Tuning a nanobody against a DUF952 protein

The target is a DUF952 domain-containing protein from Acetobacteraceae: MSQSLCHVATEADWSAAQAGEVYAPAALARDGFLHCCTEAQLGFVLARHFTGATGLLVLRFDPDRVGAAIEWVRSEPDQDPFPHLFGPLPTAAIVSATPA

The starting binder is a nanobody of 123 residues: QVQLQESGGGLVQAGGSLRVSCAASGRTSSISVYAWFRQAPGKEREFLAAMPIELETKYGDSVRGRFTISRDYAKNSVDLQLDGLRPEDTAVYYCAAMRYYRNVDDPSNYDYWGQGTQVTVSS

This is the structural model for those sequences.
């Protein structure tokens, strides 16, 4: 796949990931996966889940460089699916981190 | 439309535990936050815990360390484990859901509410 996927992260969690080899926020343990999206879905995700939140970065990563499974989940039959990453995100797979 | 239905309330002795559960149905993909509140007679609704879908869990100060919110993705439920119960925890416990993320401890921000489940703690 030539297209990056996106994950919205806090600055604190991104800083912690840069000190090591993986991005693995508390939400990964809580949920069992990381919520991700395509670039086209990013505006919707930011508006729904992150309005008014500060200190956020968009992590763009190469899905071919992650070790964990990506499942594309469709919440409604007539909506495009969203990618869920079932494991930590290796920092080596992250191609950019930009302010949300 | 989202429907929320609480269950698991009941009578318990002080020091005991209960698990209350919130089953969510309908267009649940529209939800950004699930939360639990409670209301005792003559008091305002009190924030207990919130689980934003994309952000970290938050607890009210009075229940931190005693109550635990969790989500069961298979059952599409949001549960609140109530430990170390005291008579002052006696209240109706309400599940709530918010479509667009906002301040989670303000009940006016929640779009959907369950009918509540009674928890009574005897001395």
């Amino acid at each position: 796949m030539s297209q990056s996927l996106c994950h919205v992260a806090t600055e604190a969690d991104w800083s912690a990931a840069q000190a090591g080899e993986v991005y693995a926020p508390a939400a990964l343990a809580r949920d069992g996966f990381l919520h991700c999206c395509t670039e086209a879905q990013l505006g919707f995700v930011l508006a729904r889940h992150f309005t008014g939140a500060t200190g956020l970065l968009v992590l763009r990563f190469d899905p071919d460089r992650v070790g964990a499974a990506i499942e594309w989940v469709r919440s409604e039959p007539d909506q495009d699916p969203f990618p869920h990453l079932f494991g930590p995100l290796p920092t080596a797979a992250i191609v950019s981190a930009t302010p949300a | 439309q989202v429907q929320l239905q609480e269950s698991g309330g009941g009578l318990v002795q002080a020091g005991g535990s209960l698990r209350v559960s919130c089953a969510a149905s309908g267009r649940t993909s529209s939800i950004s936050v699930y939360a639990w509140f409670r209301q005792a007679p003559g008091k305002e609704r009190e924030f207990l815990a919130a689980m934003p879908i994309e952000l970290e869990t938050k607890y009210g100060d009075s229940v931190r360390g005693r109550f635990t919110i969790s989500r069961d993705y298979a059952k599409n439920s949001v549960d609140l484990q109530l430990d170390g119960l005291r008579p002052e925890d006696t209240a109706v416990y309400y599940c709530a859901a918010m479509r667009y993320y906002r301040n989670v401890d303000d009940p006016s921000n929640y779009d959907y509410w369950g009918q509540g489940t009674q928890v009574t703690v005897s001395s």

Numbering runs sequentially along each chain, with no antibody scheme applied. Every structure and binding effect described here is a computational prediction, and none comes from experiment.

The site on the target combines helical residues, including Arg30, Asp31, Ala47, Arg48 and His49, with loop residues, including Phe33, His35, Phe50, Glu76 and Asp78. The binder's CDR1 lies by Glu76, Arg48 and His49, its CDR2 runs past Arg30, His35, His49 and Phe50, and its CDR3 meets Ala47, Arg48 and His49. From the binder's framework, Tyr73 reaches the target's Asp31 and Phe33. Each mutant is built on the best design so far and compared with it, and every substitution is in the binder.

Mutant 1. Isoleucine 53 to phenylalanine with arginine 99 to proline, against the starting design: the predicted advantage goes to the original. In CDR2, Phe53 keeps contact with the target's His35 and His49 and adds Phe50, but loses the backbone hydrogen bond to Arg30. Its neighbor Glu54 slips off the target's His49 and Phe50 and nears the like-charged Asp31. In CDR3, Pro99 gains a backbone hydrogen bond to the target's Arg48. The ring may crowd CDR2, but the two effects cannot be separated.

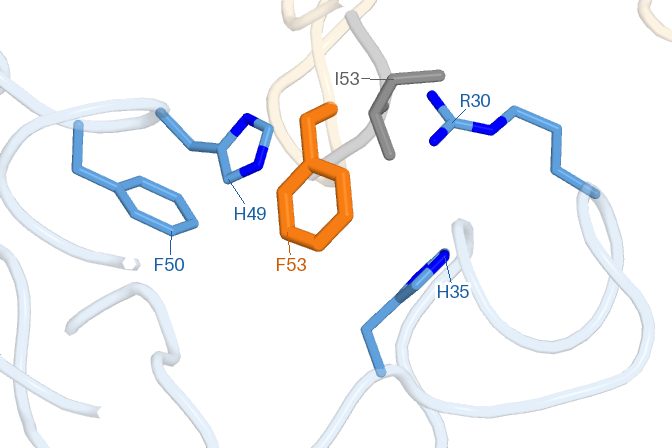
Isoleucine 53 to phenylalanine, with the old side chain gray, the new one orange, and the target's Arg30, His35, His49 and Phe50 blue. Each close-up shows one of several predicted models, with close polar atoms joined by dashes; the text goes by what most predictions agree on, which may be fewer bonds.

Mutant 2. Isoleucine 31 to valine with tyrosine 100 to tryptophan yields a binder predicted to grip more firmly. Position 31, in CDR1, only grazes the target's Arg48 and His49 with either side chain. In CDR3, Trp100 rests against the target's Ala47 and Arg48 as tyrosine did, and the binder's Tyr101 now reaches the target's Phe50. A broader ring plausibly covers this patch better, though neither substitution is tried alone. Both are carried forward.

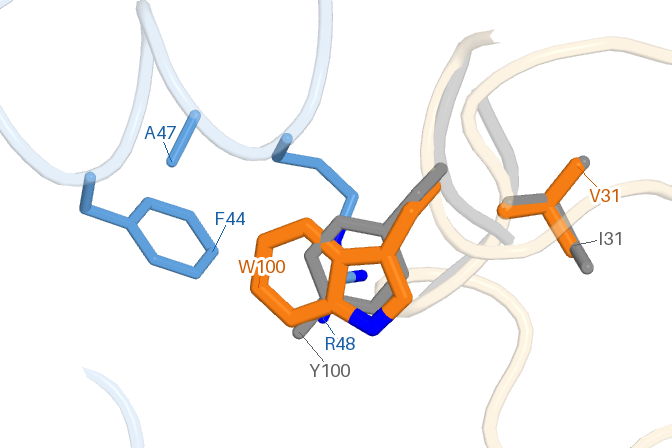
Tyrosine 100 to tryptophan and isoleucine 31 to valine, with the target's Phe44, Ala47 and Arg48.

Mutant 3. According to the prediction, changing serine 30 to tyrosine and arginine 99 to tyrosine makes binding far worse. Both positions keep their backbone hydrogen bonds to the target's Arg48. In CDR1, Tyr30 also leans on the target's Arg48 and Glu76 and hydrogen bonds to Asp78, while the binder's Ser32 loses its contact with Arg48. These mostly added contacts do not explain the drop, and either tyrosine could be responsible.

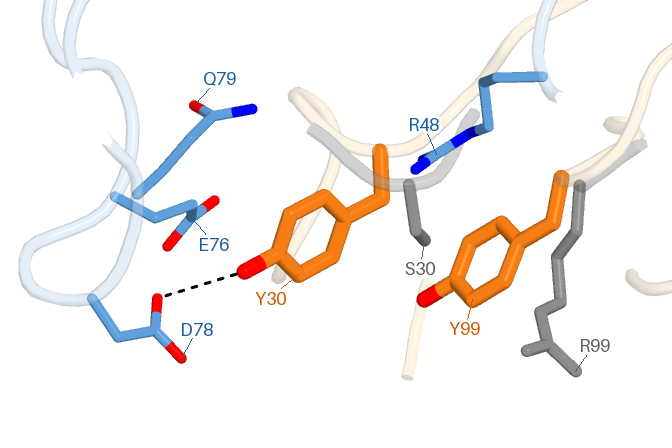
Serine 30 and arginine 99 to tyrosine, with the target's Arg48, Glu76, Asp78 and Gln79.

Mutant 4. Leucine 55 to threonine leaves a much weaker binder in the model. This CDR2 position still touches the target's Phe50 and still bonds through its backbone to Arg30, but the binder's Tyr101 loses contact with Phe50. Threonine is shorter and more polar than leucine, so it probably covers the aromatic ring less well.

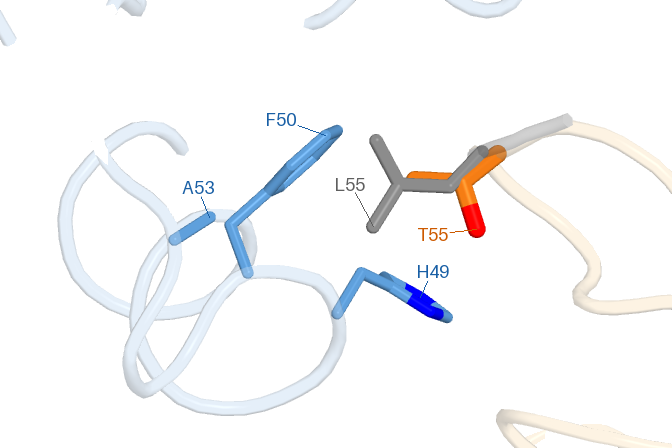
Leucine 55 to threonine, with the target's His49, Phe50 and Ala53.

Mutant 5. Serine 30 to glycine is computed to bind more loosely than the best design so far. The backbone hydrogen bond to the target's Arg48 survives, and the binder's Ser32 even gains hydrogen bonds to Arg48 and His49. The contacts give no reason for the loss. One possibility is that glycine makes CDR1 more flexible and thus costlier to hold in place.

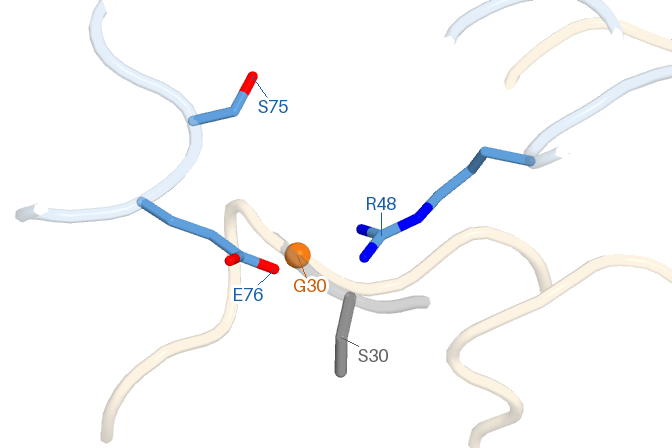
Serine 30 to glycine, with the target's Arg48, Ser75 and Glu76.

Mutant 6. With leucine 55 to tryptophan, the predicted grip is far worse. Leucine sits against the target's Phe50, whereas the mutant cannot be placed reliably on the target, so its contacts are unknown. Taken with the threonine result, this suggests a space suited to a medium-sized hydrophobic side chain.

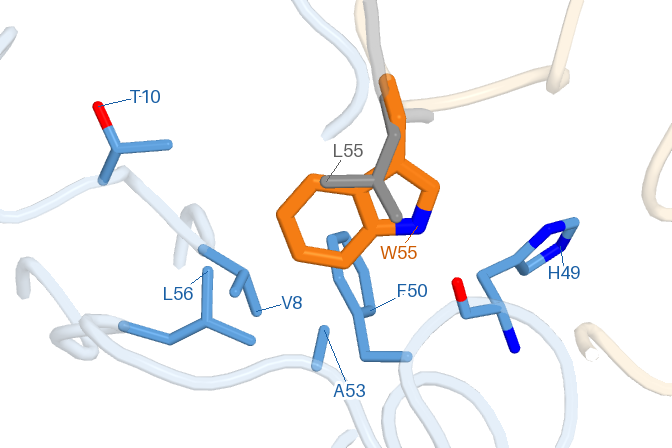
Leucine 55 to tryptophan, laid onto the earlier design's pose, with target residues including His49, Phe50, Ala53 and Leu56.

Mutant 7. Serine 32 to alanine against the best design so far: roughly a tie in predicted binding. In CDR1, serine touches the target's Arg48 and His49, and alanine retains only the Arg48 contact. The hydroxyl therefore seems to contribute little. Serine is kept.

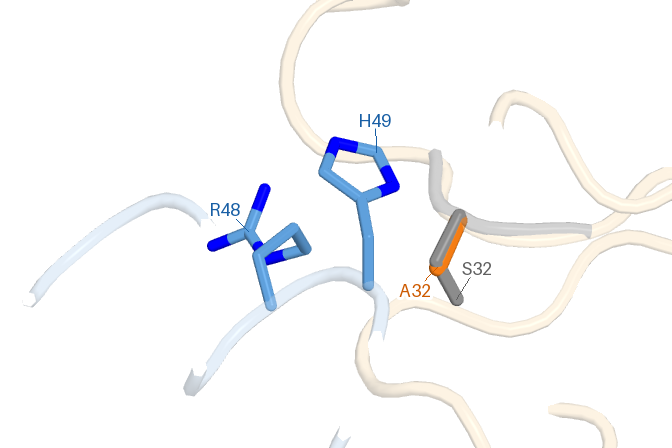
Serine 32 to alanine, with the target's Arg48 and His49.

Mutant 8. Threonine 57 to lysine yields a binder expected to hold the target far less firmly. In CDR2, threonine hydrogen bonds to the target's Arg30, while lysine finds no lasting partner. The binder's Ser29 also loses contacts with the target's Glu76, and its Ile53 leaves the target's His35. The likely cause is that a hydrogen bond acceptor gives way to a positive charge beside an arginine.

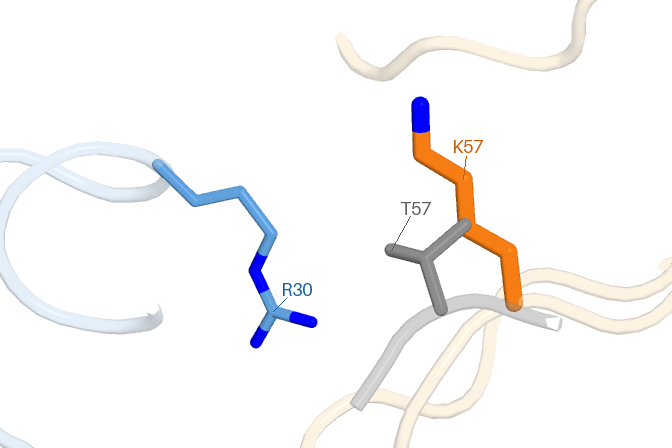
Threonine 57 to lysine, with the target's Arg30.

Mutant 9. By the prediction, the mutant with glycine 26 to arginine and tyrosine 101 to phenylalanine binds worse. Position 26, in CDR1, goes from brushing the target's Glu76 to brushing Ser75, and the binder's adjacent Arg27 loses its salt bridge to the target's Asp78. In CDR3, Phe101 keeps the backbone hydrogen bond to the target's Arg48 and the contact with His49, but no longer reaches Phe50. Either loss could matter.

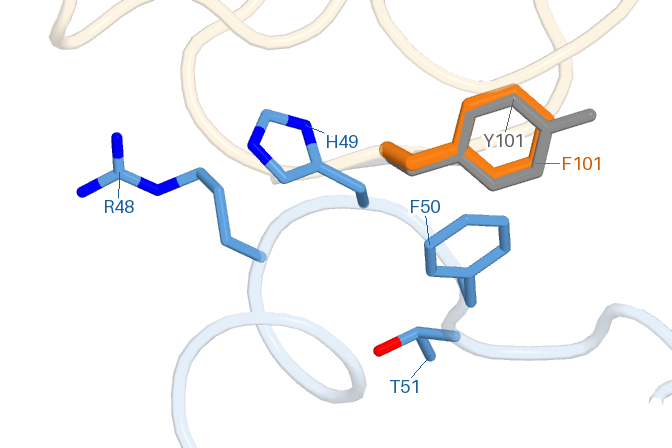
Tyrosine 101 to phenylalanine, with the target's Arg48, His49, Phe50 and Thr51.

Mutant 10. Serine 30 to aspartate leaves the binder stronger in the calculation. Asp30 preserves the backbone hydrogen bond to the target's Arg48 and adds a salt bridge to that same residue. A short acidic side chain appears well placed to use a charge that neither serine nor glycine can pair with. The substitution is carried forward.

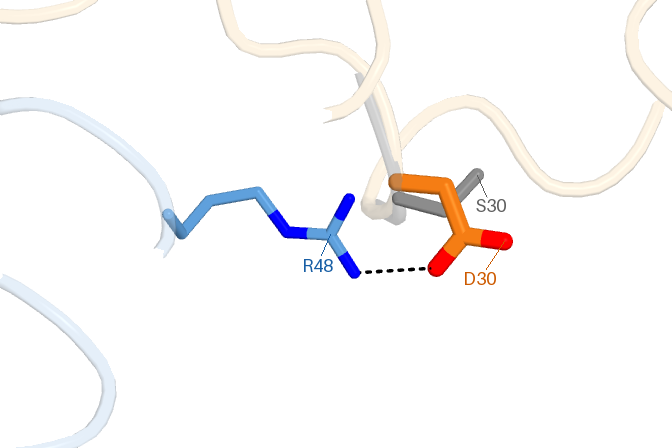
Serine 30 to aspartate, with the target's Arg48.

Mutant 11. Tryptophan 100 to leucine is modelled as binding far more loosely. Tryptophan lies against the target's Ala47 and Arg48, but with leucine no dependable arrangement of the complex emerges. Hydrophobicity alone seems insufficient here. A flat aromatic face, which both tyrosine and tryptophan offer, probably suits the arginine better.

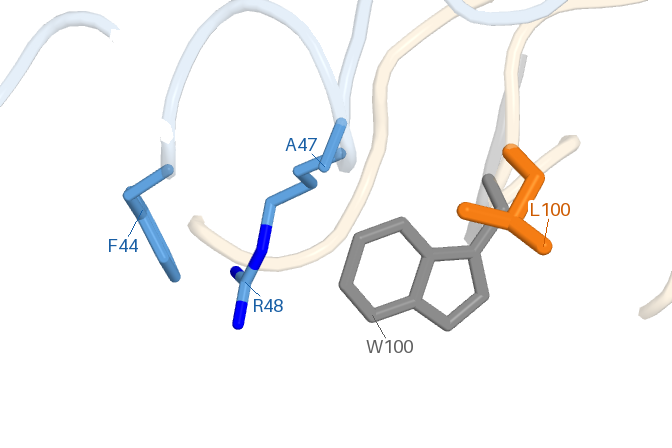
Tryptophan 100 to leucine, with the target's Phe44, Ala47 and Arg48.

Mutant 12. With serine 32 to tyrosine, the binder is predicted to grip far worse. Serine sits against the target's Arg48, and the mutant's position on the target is too uncertain for contacts to be read. Since alanine is tolerated, the likely problem is too much bulk in a tight spot.

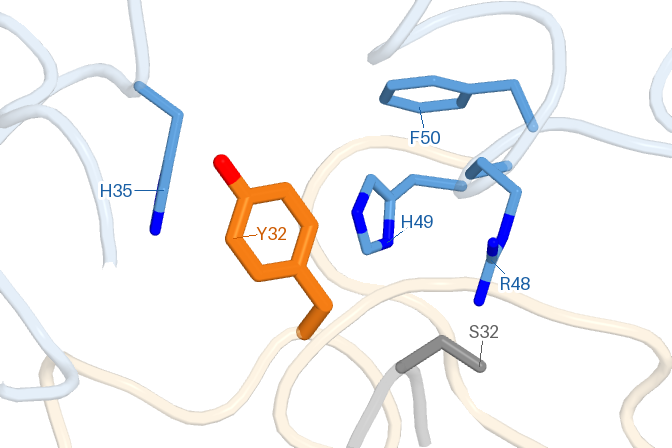
Serine 32 to tyrosine, with the target's His35, Arg48, His49 and Phe50.

Mutant 13. Isoleucine 53 to proline against the best design so far: a large computed advantage to isoleucine. Proline keeps the backbone hydrogen bond to the target's Arg30 and the contact with His49, but loses His35. The binder's Asp30 also loses its salt bridge, and its Glu54 leaves the target's His49. Proline's constrained backbone may reshape CDR2 and shift contacts well beyond it.

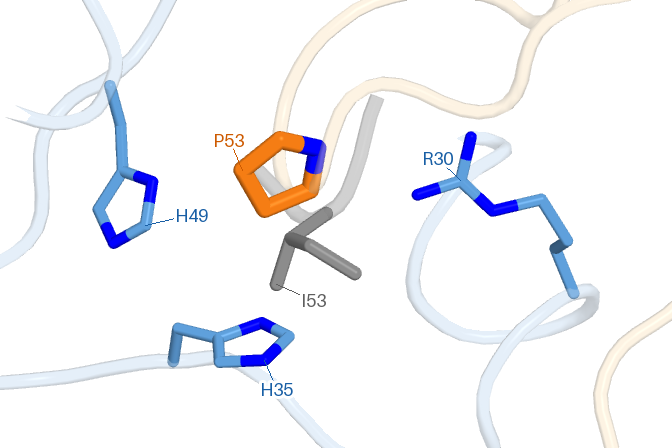
Isoleucine 53 to proline, with the target's Arg30, His35 and His49.

Mutant 14. Arginine 27 to glutamate yields a far less firm predicted grip. In CDR1, arginine lies along the target's Glu76 and forms salt bridges with it and Asp78. Glutamate hardly meets Glu76, and the binder's Ser29 loses contacts with that residue too. Reversing the charge probably turns attraction to this acidic loop into repulsion.

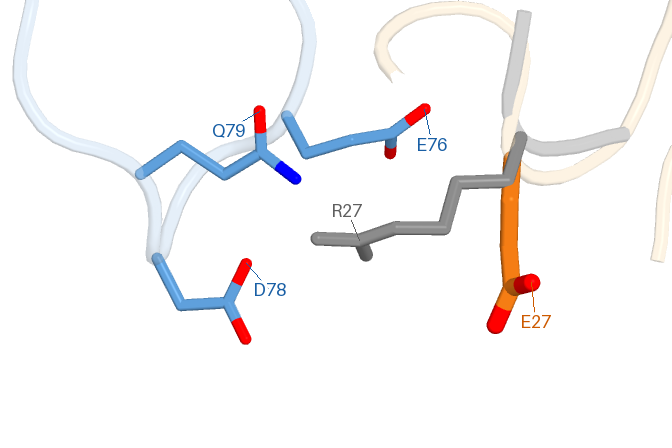
Arginine 27 to glutamate, with the target's Glu76, Asp78 and Gln79.

Mutant 15. According to the prediction, the glutamate 54 to glutamine mutant binds better. Both side chains nestle from CDR2 against the target's His35, His49 and Phe50, so the contacts do not account for the gain. Glutamine has nearly the same shape without the charge, and may be easier to strip of water among these rings. It is carried forward.

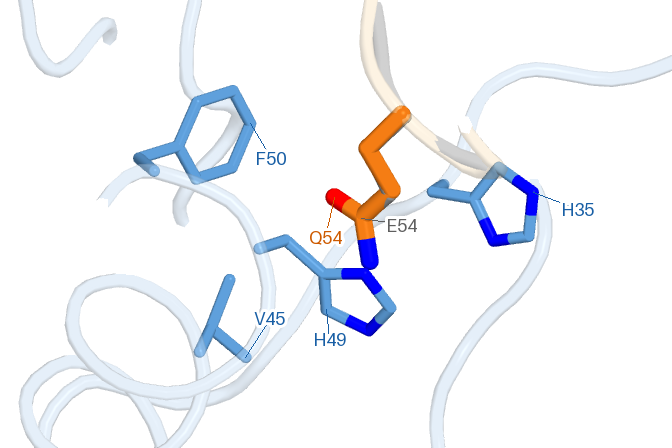
Glutamate 54 to glutamine, with the target's His35, Val45, His49 and Phe50.

Mutant 16. Arginine 27 to isoleucine with isoleucine 53 to leucine leaves a much weaker binder, as modelled. Ile27 cannot form the salt bridges to the target's Glu76 and Asp78, and the binder's Asp30 ends up near the like-charged Glu76. Leu53 keeps the backbone hydrogen bond to the target's Arg30 and adds one to His35, but no longer fits closely against His35 and His49. This mutant alone cannot show which substitution is responsible.

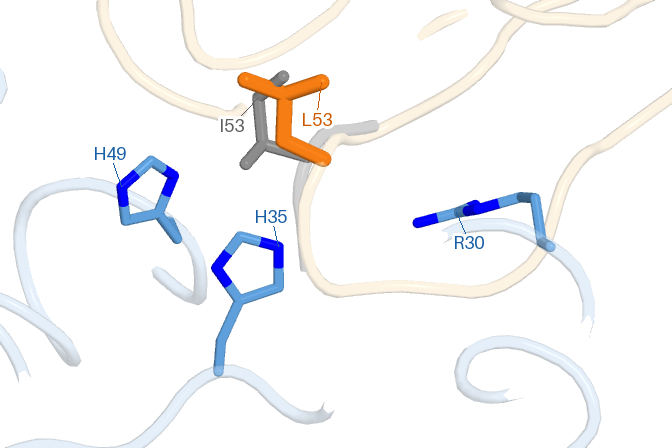
Isoleucine 53 to leucine, with the target's Arg30, His35 and His49.

Mutant 17. Glutamine 54 to tyrosine is computed to bind far more loosely. Tyrosine retains contact with the target's His35, His49 and Phe50 and extends to Val45, so no lost contact explains the result. The rigid ring may be too large for a space that accommodates the slimmer glutamine and glutamate.

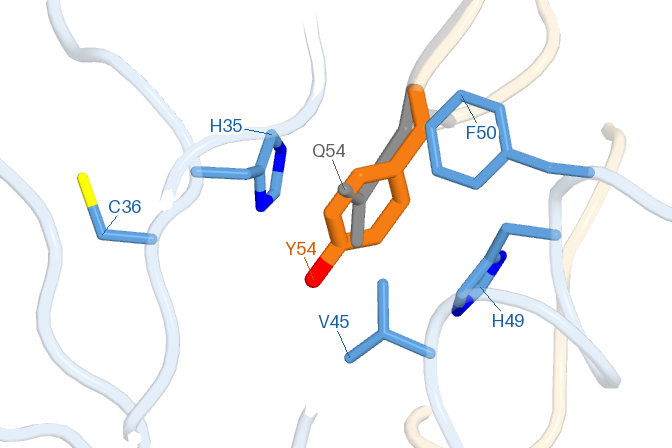
Glutamine 54 to tyrosine, with the target's His35, Cys36, Val45, His49 and Phe50.

Mutant 18. With arginine 27 to isoleucine on its own, the expected grip is far worse. Isoleucine still touches the target's Glu76, but the salt bridges to Glu76 and Asp78 are gone, as are the hydrogen bonds from the binder's Ser29 to Glu76. Removing the positive charge thus appears costly even without reversing it. This substitution could suffice to explain mutant 16, leaving the effect of Leu53 unknown.

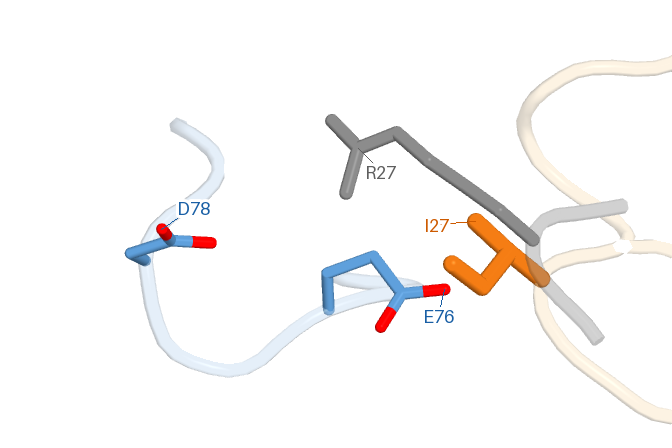
Arginine 27 to isoleucine, with the target's Glu76 and Asp78.

Mutant 19. Threonine 57 to glutamine against the best design so far: the predicted advantage goes to the mutant. Both residues hydrogen bond to the target's Arg30, so the contacts leave the gain unexplained. Glutamine's longer reach may give better geometry and, unlike lysine, it offers an acceptor with no positive charge. The substitution is kept.

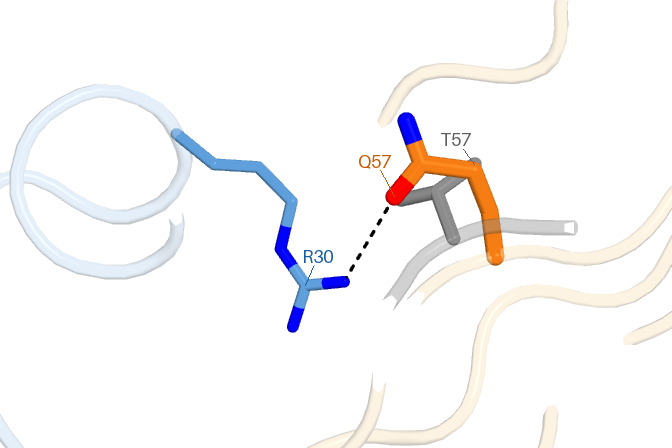
Threonine 57 to glutamine, with the target's Arg30.

Mutant 19 is the best design overall. It carries serine 30 to aspartate, isoleucine 31 to valine, glutamate 54 to glutamine, threonine 57 to glutamine and tyrosine 100 to tryptophan. It is predicted to bind far better than the starting design, and its interface is modelled with confidence.

The final sequence is: QVQLQESGGGLVQAGGSLRVSCAASGRTSDVSVYAWFRQAPGKEREFLAAMPIQLEQKYGDSVRGRFTISRDYAKNSVDLQLDGLRPEDTAVYYCAAMRWYRNVDDPSNYDYWGQGTQVTVSS

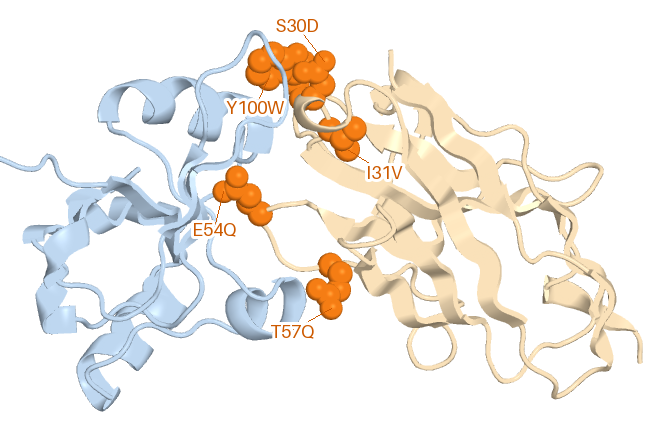
The whole final complex, with the target pale blue, the binder pale orange, and side chains that differ from the start as orange spheres.

The predictions favor a binder that engages both of the target's arginines, Arg30 and Arg48. The target's Arg48 takes backbone hydrogen bonds from binder positions 30, 99 and 101, and is best served by aspartate at 30 and a broad aromatic side chain at 100, where tryptophan also covers the target's Phe44 and Ala47. The target's Arg30 takes backbone hydrogen bonds from binder positions 52, 53 and 55, and suits a neutral acceptor such as glutamine at 57. The target's acidic Glu76 and Asp78 call for arginine at binder position 27, supported by Ser29.

Around the target's His35, His49 and Phe50, fit appears to count for more than added contacts. The predictions favor a small residue at binder position 32, isoleucine at 53, glutamine at 54 and leucine at 55. They argue against large rings at 32, 54 and 55, glycine at 30, proline at 53, threonine at 55, lysine at 57, leucine at 100, and giving up the positive charge at 27.